# Nanobody design against Mb0899c

The target is Mb0899c, an uncharacterized protein from Mycobacterium bovis; the sequence used here may be a single domain of it. The site is a surface made mostly of strands, edged by loops and a short helical turn.

Target sequence: WLLVRGHGPQQPEISAYSHGHLTRVGPYLYCNVVDLDDCQTPQAQGELPVSERYPVQLSVPEVISRAPWRLLQVYQDPANTTSTLFRPDTRLAVTIPTVDPQRGRLTGIVVQLLTLVVDHSGELRDVPHAEWSVRLIF

Starting nanobody: QVQLVESGGGLVQAGGSLRLSCAASGFTSSILATAWFRRAPGKEREFVAAIIILFGETFYTDSVKGRFTISRDHAKNTVSLQMNSLRPEDTAVYYCATFSRRTGKIYWGQGTRVTVSA

This is the structural model for those sequences.
Amino acid sequence: WLLVRGHGPQQPEISAYSHGHLTRVGPYLYCNVVDLDDCQTPQAQGELPVSERYPVQLSVPEVISRAPWRLLQVYQDPANTTSTLFRPDTRLAVTIPTVDPQRGRLTGIVVQLLTLVVDHSGELRDVPHAEWSVRLIF
Amino acid sequence: QVQLVESGGGLVQAGGSLRLSCAASGFTSSILATAWFRRAPGKEREFVAAIIILFGETFYTDSVKGRFTISRDHAKNTVSLQMNSLRPEDTAVYYCATFSRRTGKIYWGQGTRVTVSA
């Protein structure tokens, strides 16, 4: 039963697919939930060849989707970067256009697994403790 | 929780050069991108150049391509904008901005004034 619980990779991977290209990637940043300055960089970032014609199809594993998680869509002008919060058990896959008419080309995506902390003012807030990234290559 | 200090602005004649610097402090490991924006008198703030630190890519607005170069000094947490072949229409207050992936927020510097005389 402990062996069954340890079955598979140590750290979860995300998948990104576009028009015949697939990348699976583990976290590039994984921090201790009790010390968010104590972080490891276990894997390199993913890279995904893309075109303007076909979107990215992102999938996250259940260990991410059953927690609050965030998607950052990073554009050429960083002021256009979008941040989307997903509540637990609401979304495990997202279709992301590679070009936005107002924001331009998507340069990459970041997936953040969130944890709950008490900040310096005593308020509860969600903060990332693990991150995955995929750079898009046009 | 990222603090930004810009420097390097001033008065320069057309055709001259200036180098702006943006020094970041605080939670700098969370910086996703650093960009320069500018606001000319009577106009809205506009994008000038960015470095997407997370992906190692740079982008420029069309009017500055070939004249301006954005670069990063990783050891000093400093992003610089080298501005060559300056024109009077480049006159503006230049702002450094960072995007923190930890907070999802944009943090702005106070700005540095660039005046290009004919």

All structures and outcomes here are computed predictions, with no affinity measurements behind them. Numbering is sequential along each chain and follows no antibody scheme.

In the starting model, the binder's Ala33, Ala35, Ala50 and Ile52 surround target Pro78, while framework residues Phe37 and Phe47 meet target Asp77. CDR2 lies across the strands near target Thr107 and Arg135, and CDR3 reaches target Tyr28 and Glu131. Each variant is made from the best design so far and compared with it.

## p.Phe59Tyr

Phe59, in CDR2, rests against target Gln76 and Thr107. The predicted effect is neutral, and the starting design stays. Tyrosine touches the same residues, suggesting that the ring makes the contact and the hydroxyl adds little. Elsewhere, binder Arg102 gains a salt bridge to target Asp37.

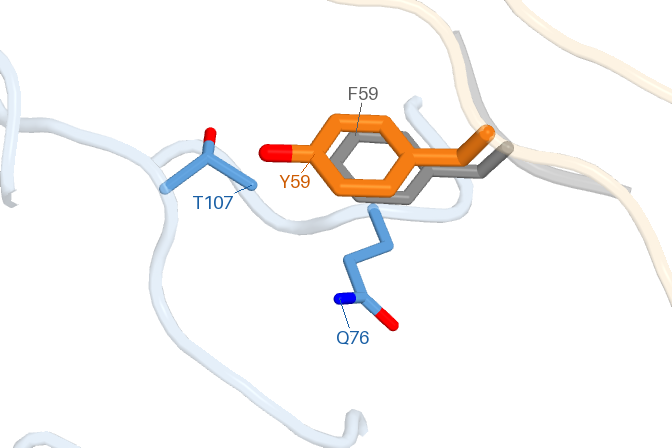
The p.Phe59Tyr mutation, with the old side chain in gray, the new one in orange, and target Gln76 and Thr107 in blue. In every panel, a dashed line is a polar contact in that particular model; the text follows the consensus of the predictions, so the two can differ.

## p.Ala33Ser + p.Ser100Asn

Ala33 in CDR1 sits against target Pro78, while Ser100 in CDR3 has no stable contact. The predicted effect is strongly negative, so the pair is dropped.

Ser33 only grazes target Pro78 and Thr81, Asn100 finds no partner, and binder Ala50 loses Pro78, although Ile52 gains contacts nearby. A polar hydroxyl may suit the nonpolar proline ring poorly, but a change in CDR3 shape could also be responsible.

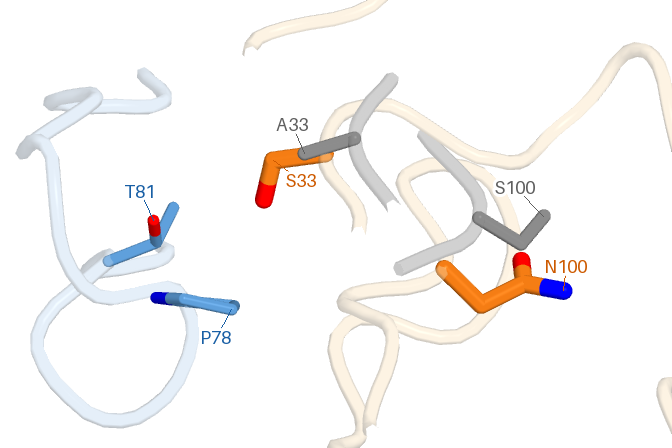
The p.Ala33Ser + p.Ser100Asn mutations, with target Pro78 and Thr81.

## p.Phe27Tyr + p.Ala35Ile + p.Leu54Trp + p.Arg101Asn

In CDR1, Phe27 has no stable contact and Ala35 touches target Pro78. Leu54 in CDR2 meets target Tyr28 and Gln45. Arg101 in CDR3 hydrogen-bonds to target Tyr28 and Gln112 and forms a salt bridge with Glu131.

The set has a large negative predicted effect and is discarded. The binder can no longer be placed reliably. Crowding by the larger side chains and loss of the salt bridge are both plausible causes.

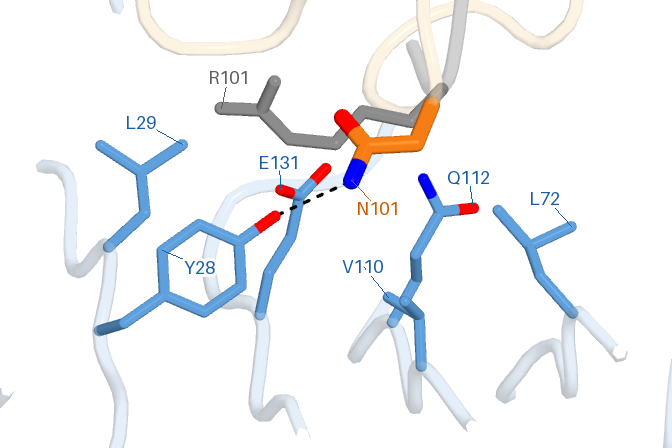
The p.Arg101Asn mutation, with target residues including Tyr28, Gln112 and Glu131.

## p.Glu57Asp + p.Phe99Tyr

Glu57 in CDR2 lies along target Arg135 and pairs with its charge; Phe99 in CDR3 brushes target Pro78. Here the predicted effect is positive, and both mutations are carried forward.

Asp57 keeps the salt bridge with a shorter side chain, and Tyr99 settles against target Thr81. Binder Ile52 and Leu54 gain target Val74 and Ser133, respectively. The loops may fit a little differently, but neither mutation can be credited alone.

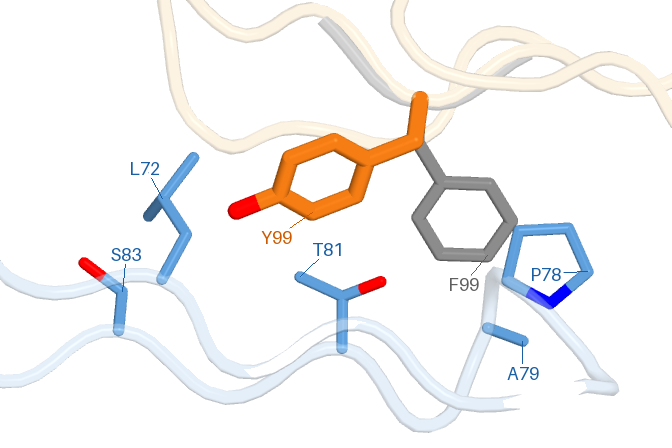
The p.Phe99Tyr mutation, with target Leu72, Pro78, Ala79, Thr81 and Ser83.

## p.Leu54Arg + p.Phe55Tyr + p.Phe59Leu + p.Tyr99Ser

Leu54 touches target Tyr28, Gln45 and Ser133, and its CDR2 neighbor Phe55 covers a patch including target Thr107, Gly108 and Val134. Phe59 meets target Gln76 and Thr107, and Tyr99 meets Thr81.

The predicted effect is sharply negative, and nothing is kept. No dependable binding arrangement emerges. Adding a charge at position 54 while removing the rings at 59 and 99 may undo too much nonpolar packing.

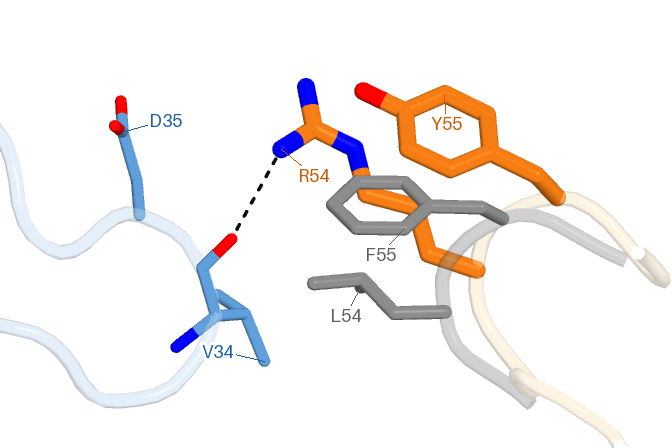
The p.Leu54Arg + p.Phe55Tyr mutations, with the old binder laid onto the new pose and target Val34 and Asp35 drawn.

## p.Gly104Ala

Gly104 in CDR3 makes no lasting contact with the target. This single mutation has a positive predicted effect and joins the best design so far.

Ala104 lightly touches target Arg70, Leu72 and Ser83, and the backbones of binder Arg101 and Arg102 gain hydrogen bonds to Arg70. Alanine is less flexible than glycine, so it may hold the loop in a shape that presents those backbone groups to the target.

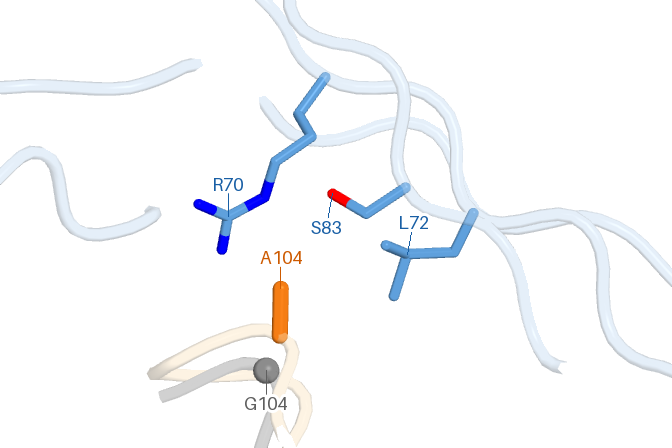
The p.Gly104Ala mutation, with target Arg70, Leu72 and Ser83.

## p.Thr58Ile + p.Tyr99Phe + p.Arg102Phe + p.Lys105Glu

Thr58 in CDR2 and Lys105 in CDR3 lack stable contacts. Tyr99 touches target Thr81, and the Arg102 backbone bonds to target Arg70. The predicted effect is negligible, so the variant is set aside.

Phe99 still meets Thr81. Phe102 keeps the backbone bond, which needs no particular side chain, and adds packing against target Val127 and Pro128 without a net gain.

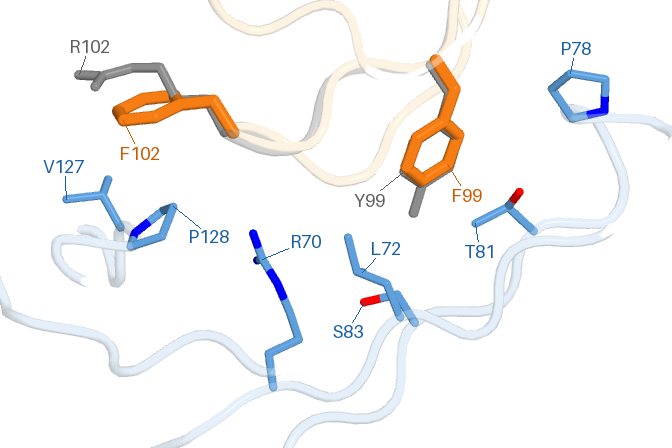
The p.Tyr99Phe + p.Arg102Phe mutations, with target residues including Arg70, Thr81, Val127 and Pro128.

## p.Gly56Asp + p.Tyr99Phe

Gly56 in CDR2 has no regular partner, while Tyr99 lies against target Thr81. With a neutral predicted effect, this pair is not adopted. Asp56 does not engage the target and Phe99 retains Thr81, which suggests that the tyrosine hydroxyl is dispensable.

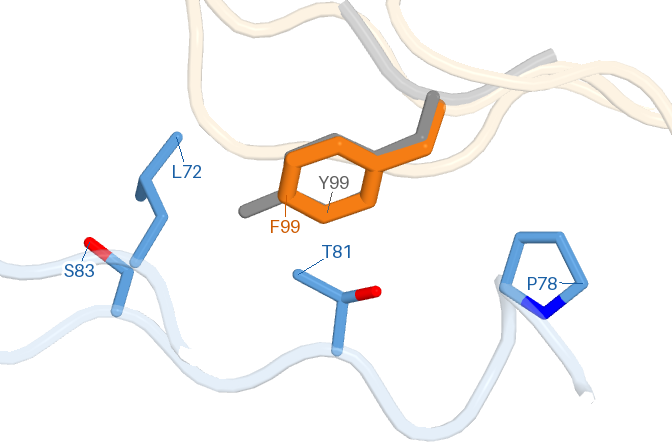
The p.Tyr99Phe mutation, with target Leu72, Pro78, Thr81 and Ser83.

## p.Thr58Ile + p.Ser100Leu + p.Lys105Gln + p.Ile106Leu

Of these binder residues, only Ile106 in CDR3 consistently touches the target, at Ala79. The predicted effect is slightly positive, and all four mutations are carried forward.

Leu106 keeps Ala79, and the other three still lack stable contacts. Binder Phe47 gains target Pro78, while Ile52 and Leu54 lose target Val74 and Ser133. These contacts do not clearly explain the small gain.

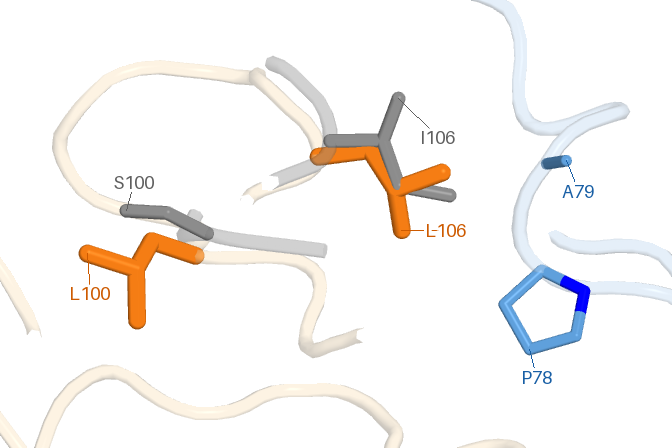
The p.Ser100Leu + p.Ile106Leu mutations, with target Pro78 and Ala79.

## p.Ile52Gln + p.Asp57Glu + p.Phe59Ser + p.Arg101Ile

Ile52 skims the target around Val74 and Pro78, Asp57 pairs with Arg135, and Phe59 covers Gln76 and Thr107. Arg101 engages target Tyr28, Arg70, Gln112 and Glu131. The predicted effect is slightly negative, and the variant is dropped.

Ile101 retains only the backbone bond to Gln112. However, Gln52 hydrogen-bonds to target Thr107 and the Tyr75 backbone, Ser59 bonds to the Gln76 backbone, and Glu57 keeps the salt bridge. The new polar contacts may partly offset the loss of the arginine.

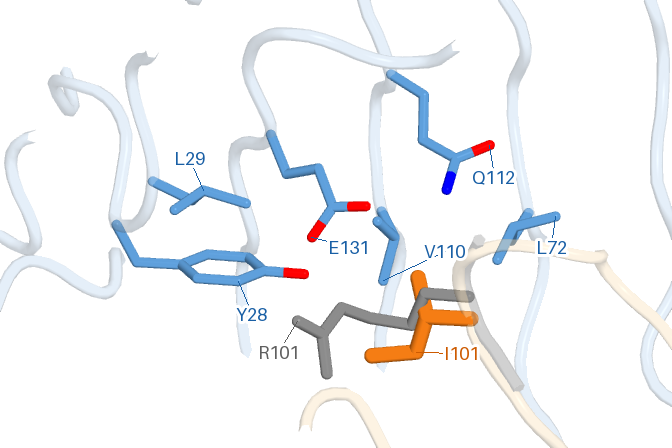
The p.Arg101Ile mutation, with target residues including Tyr28, Gln112 and Glu131.

## p.Leu32Phe + p.Leu106Tyr

Leu32 in CDR1 contacts target Val74, and Leu106 contacts target Ala79. A strongly negative predicted effect rules this pair out.

Phe32 still meets Val74, and Tyr106 adds hydrogen bonds to target Pro78, Ala79 and Thr81. Yet binder Arg101 loses its backbone bonds to target Arg70 and Gln112. One or both larger rings may displace CDR3, gaining local contacts at the expense of the overall fit.

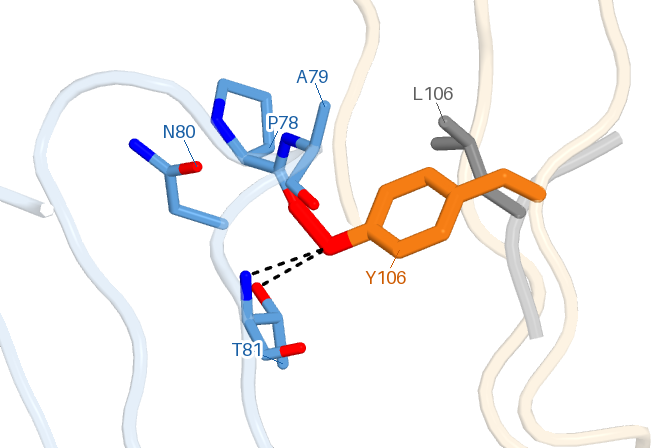
The p.Leu106Tyr mutation, with target Pro78, Ala79, Asn80 and Thr81.

## p.Thr28Val + p.Ser29Gly + p.Tyr99Phe + p.Gln105Glu

Binder Thr28 and Ser29 in CDR1 and Gln105 in CDR3 have no persistent contacts; Tyr99 touches target Thr81. The predicted effect is neutral, leaving the best design so far in place. Phe99 preserves the Thr81 contact and the others gain no partner, which probably explains the tolerance.

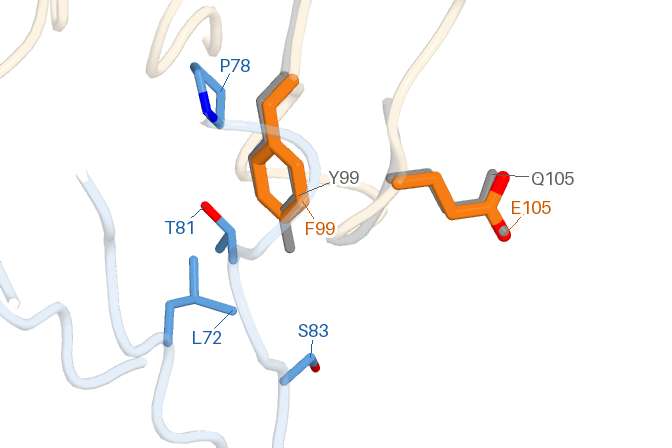
The p.Tyr99Phe + p.Gln105Glu mutations, with target Leu72, Pro78, Thr81 and Ser83.

## p.Asp57Glu + p.Tyr99Phe

These mutations restore the starting residues where Asp57 pairs with target Arg135 and Tyr99 meets target Thr81. Essentially no effect is predicted, so Asp57 and Tyr99 stay.

Glu57 and Phe99 maintain both interactions. The earlier advantage of aspartate and tyrosine therefore seems to depend on the surrounding sequence, which has since changed.

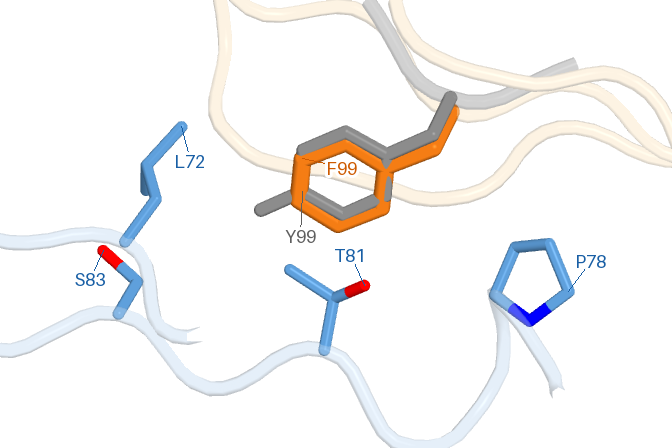
The p.Tyr99Phe mutation beside target Leu72, Pro78, Thr81 and Ser83.

## p.Thr28Val + p.Ser29Gly + p.Tyr99Phe + p.Gln105Leu

Among these binder residues, only Tyr99 has a stable partner, target Thr81. The predicted effect is again neutral, and nothing is adopted. Phe99 holds that contact and the rest make none. Position 105 appears to accept charged, polar and nonpolar side chains, probably because it does not engage the target.

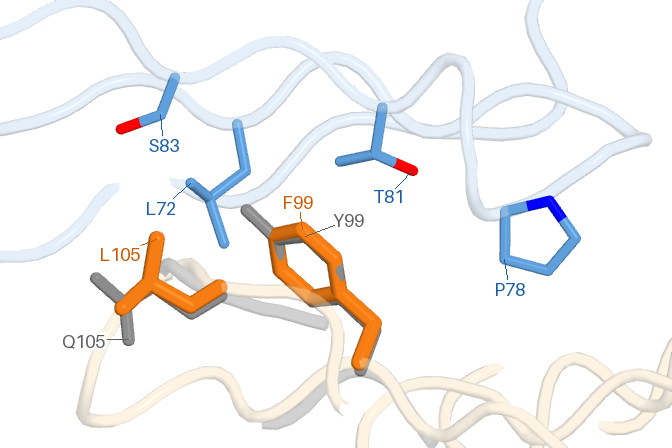
The p.Tyr99Phe + p.Gln105Leu mutations, with target Leu72, Pro78, Thr81 and Ser83.

## p.Ala50Glu + p.Ile52Asn + p.Leu54His + p.Arg101Leu

Ala50 in CDR2 sits against target Pro78, with Ile52 loosely alongside. Leu54 meets target Tyr28 and Gln45, and Arg101 bonds to target Tyr28, Arg70, Gln112 and Glu131. The predicted effect is large and negative, so the set is rejected.

The binder's position becomes too uncertain to assign contacts. A carboxylate beside the proline could be costly to bury, and leucine cannot replace arginine's charge, but the causes cannot be separated.

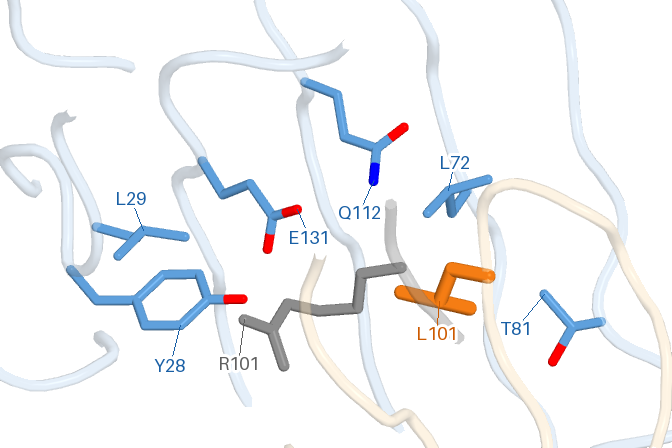
The p.Arg101Leu mutation, with target residues including Tyr28, Gln112 and Glu131.

## p.Leu32Ile + p.Asp57Ala

Leu32 leans on target Val74, and Asp57 forms the salt bridge to target Arg135. Together the mutations have a strongly negative predicted effect and are discarded.

Ile32 still reaches Val74, but Ala57 loses Arg135. Binder Phe55 and Phe59 also lose target Val134 and Thr107, respectively. Removing the charge pair probably loosens CDR2, although isoleucine's different branching may contribute.

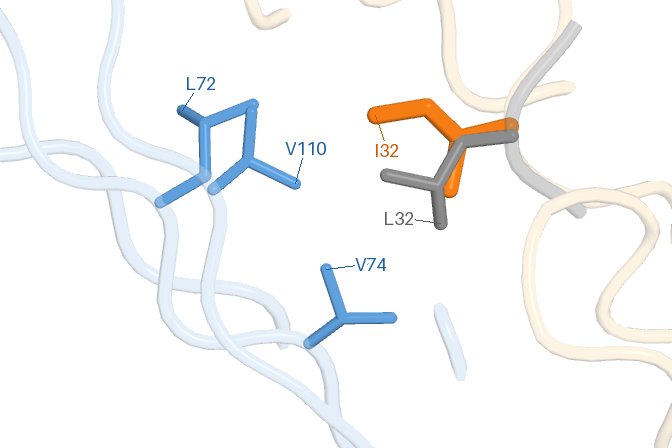
The p.Leu32Ile mutation, with target Leu72, Val74 and Val110.

## p.Phe55Tyr

Phe55 nestles among target Gln45, Val74, Thr107, Gly108, Ser133, Val134 and Arg135. The predicted effect is neutral, and phenylalanine stays.

Tyr55 hydrogen-bonds to target Ser133 and the Ile109 backbone but gives up packing with Val74 and Thr107. The new bonds may merely repay that loss and the cost of taking a hydroxyl out of water.

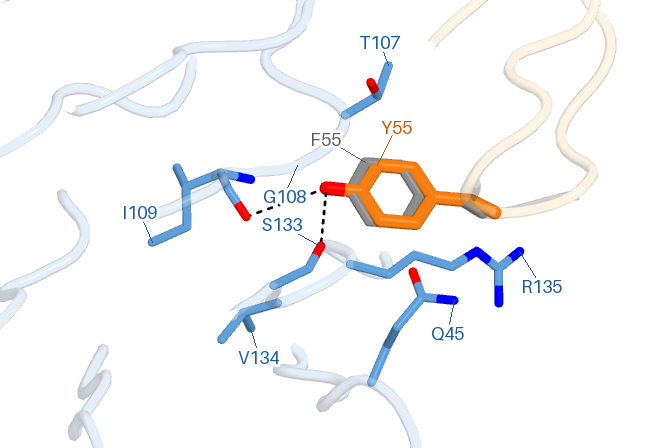
The p.Phe55Tyr mutation, with target residues including Thr107, Ile109, Ser133 and Arg135.

## The final design

The best design overall carries p.Glu57Asp + p.Thr58Ile + p.Phe99Tyr + p.Ser100Leu + p.Gly104Ala + p.Lys105Gln + p.Ile106Leu. Relative to the start, the predicted effect is strongly positive, and the interface is modelled with confidence.

Final sequence: QVQLVESGGGLVQAGGSLRLSCAASGFTSSILATAWFRRAPGKEREFVAAIIILFGDIFYTDSVKGRFTISRDHAKNTVSLQMNSLRPEDTAVYYCATYLRRTAQLYWGQGTRVTVSA

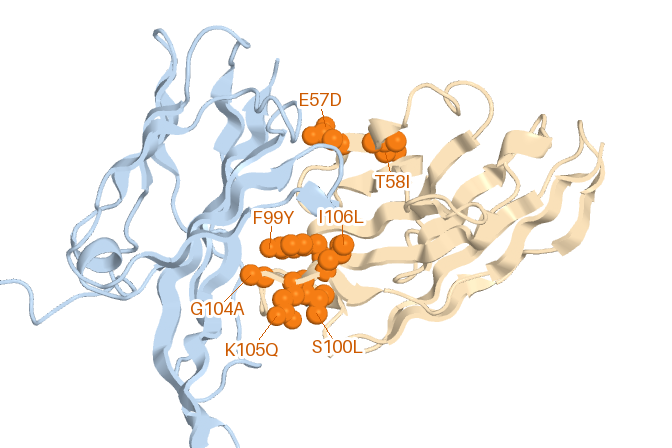
The whole final complex, with the target in pale blue, the binder in pale orange, and side chains that differ from the start as orange spheres.

## What this target wants from a binder

Around target Asp77 to Thr81, the predictions favor a nonpolar cradle: small side chains at binder positions 33, 35 and 50, framework Phe37 and Phe47, either phenylalanine or tyrosine at 99, and an aliphatic residue at 106. Across the strands, they favor Leu32 against target Val74, Leu54 against target Tyr28, and phenylalanine or tyrosine at 55 and 59.

Charge pairs complete the modelled interface, with aspartate or glutamate at 57 for target Arg135 and arginine at 101 for target Glu131. Alanine at 104 is the only gain traced to a single mutation, and it appears to help the CDR3 backbone reach target Arg70.

The predictions disfavor variants that put bulkier or polar groups in place of the alanines around Pro78, remove either charge pair, or bring large rings to 32 and 106. These warnings all come from combined mutations, so individual blame is uncertain. Extra hydrogen bonds alone bring no assured predicted gain, particularly when existing contacts are lost in exchange.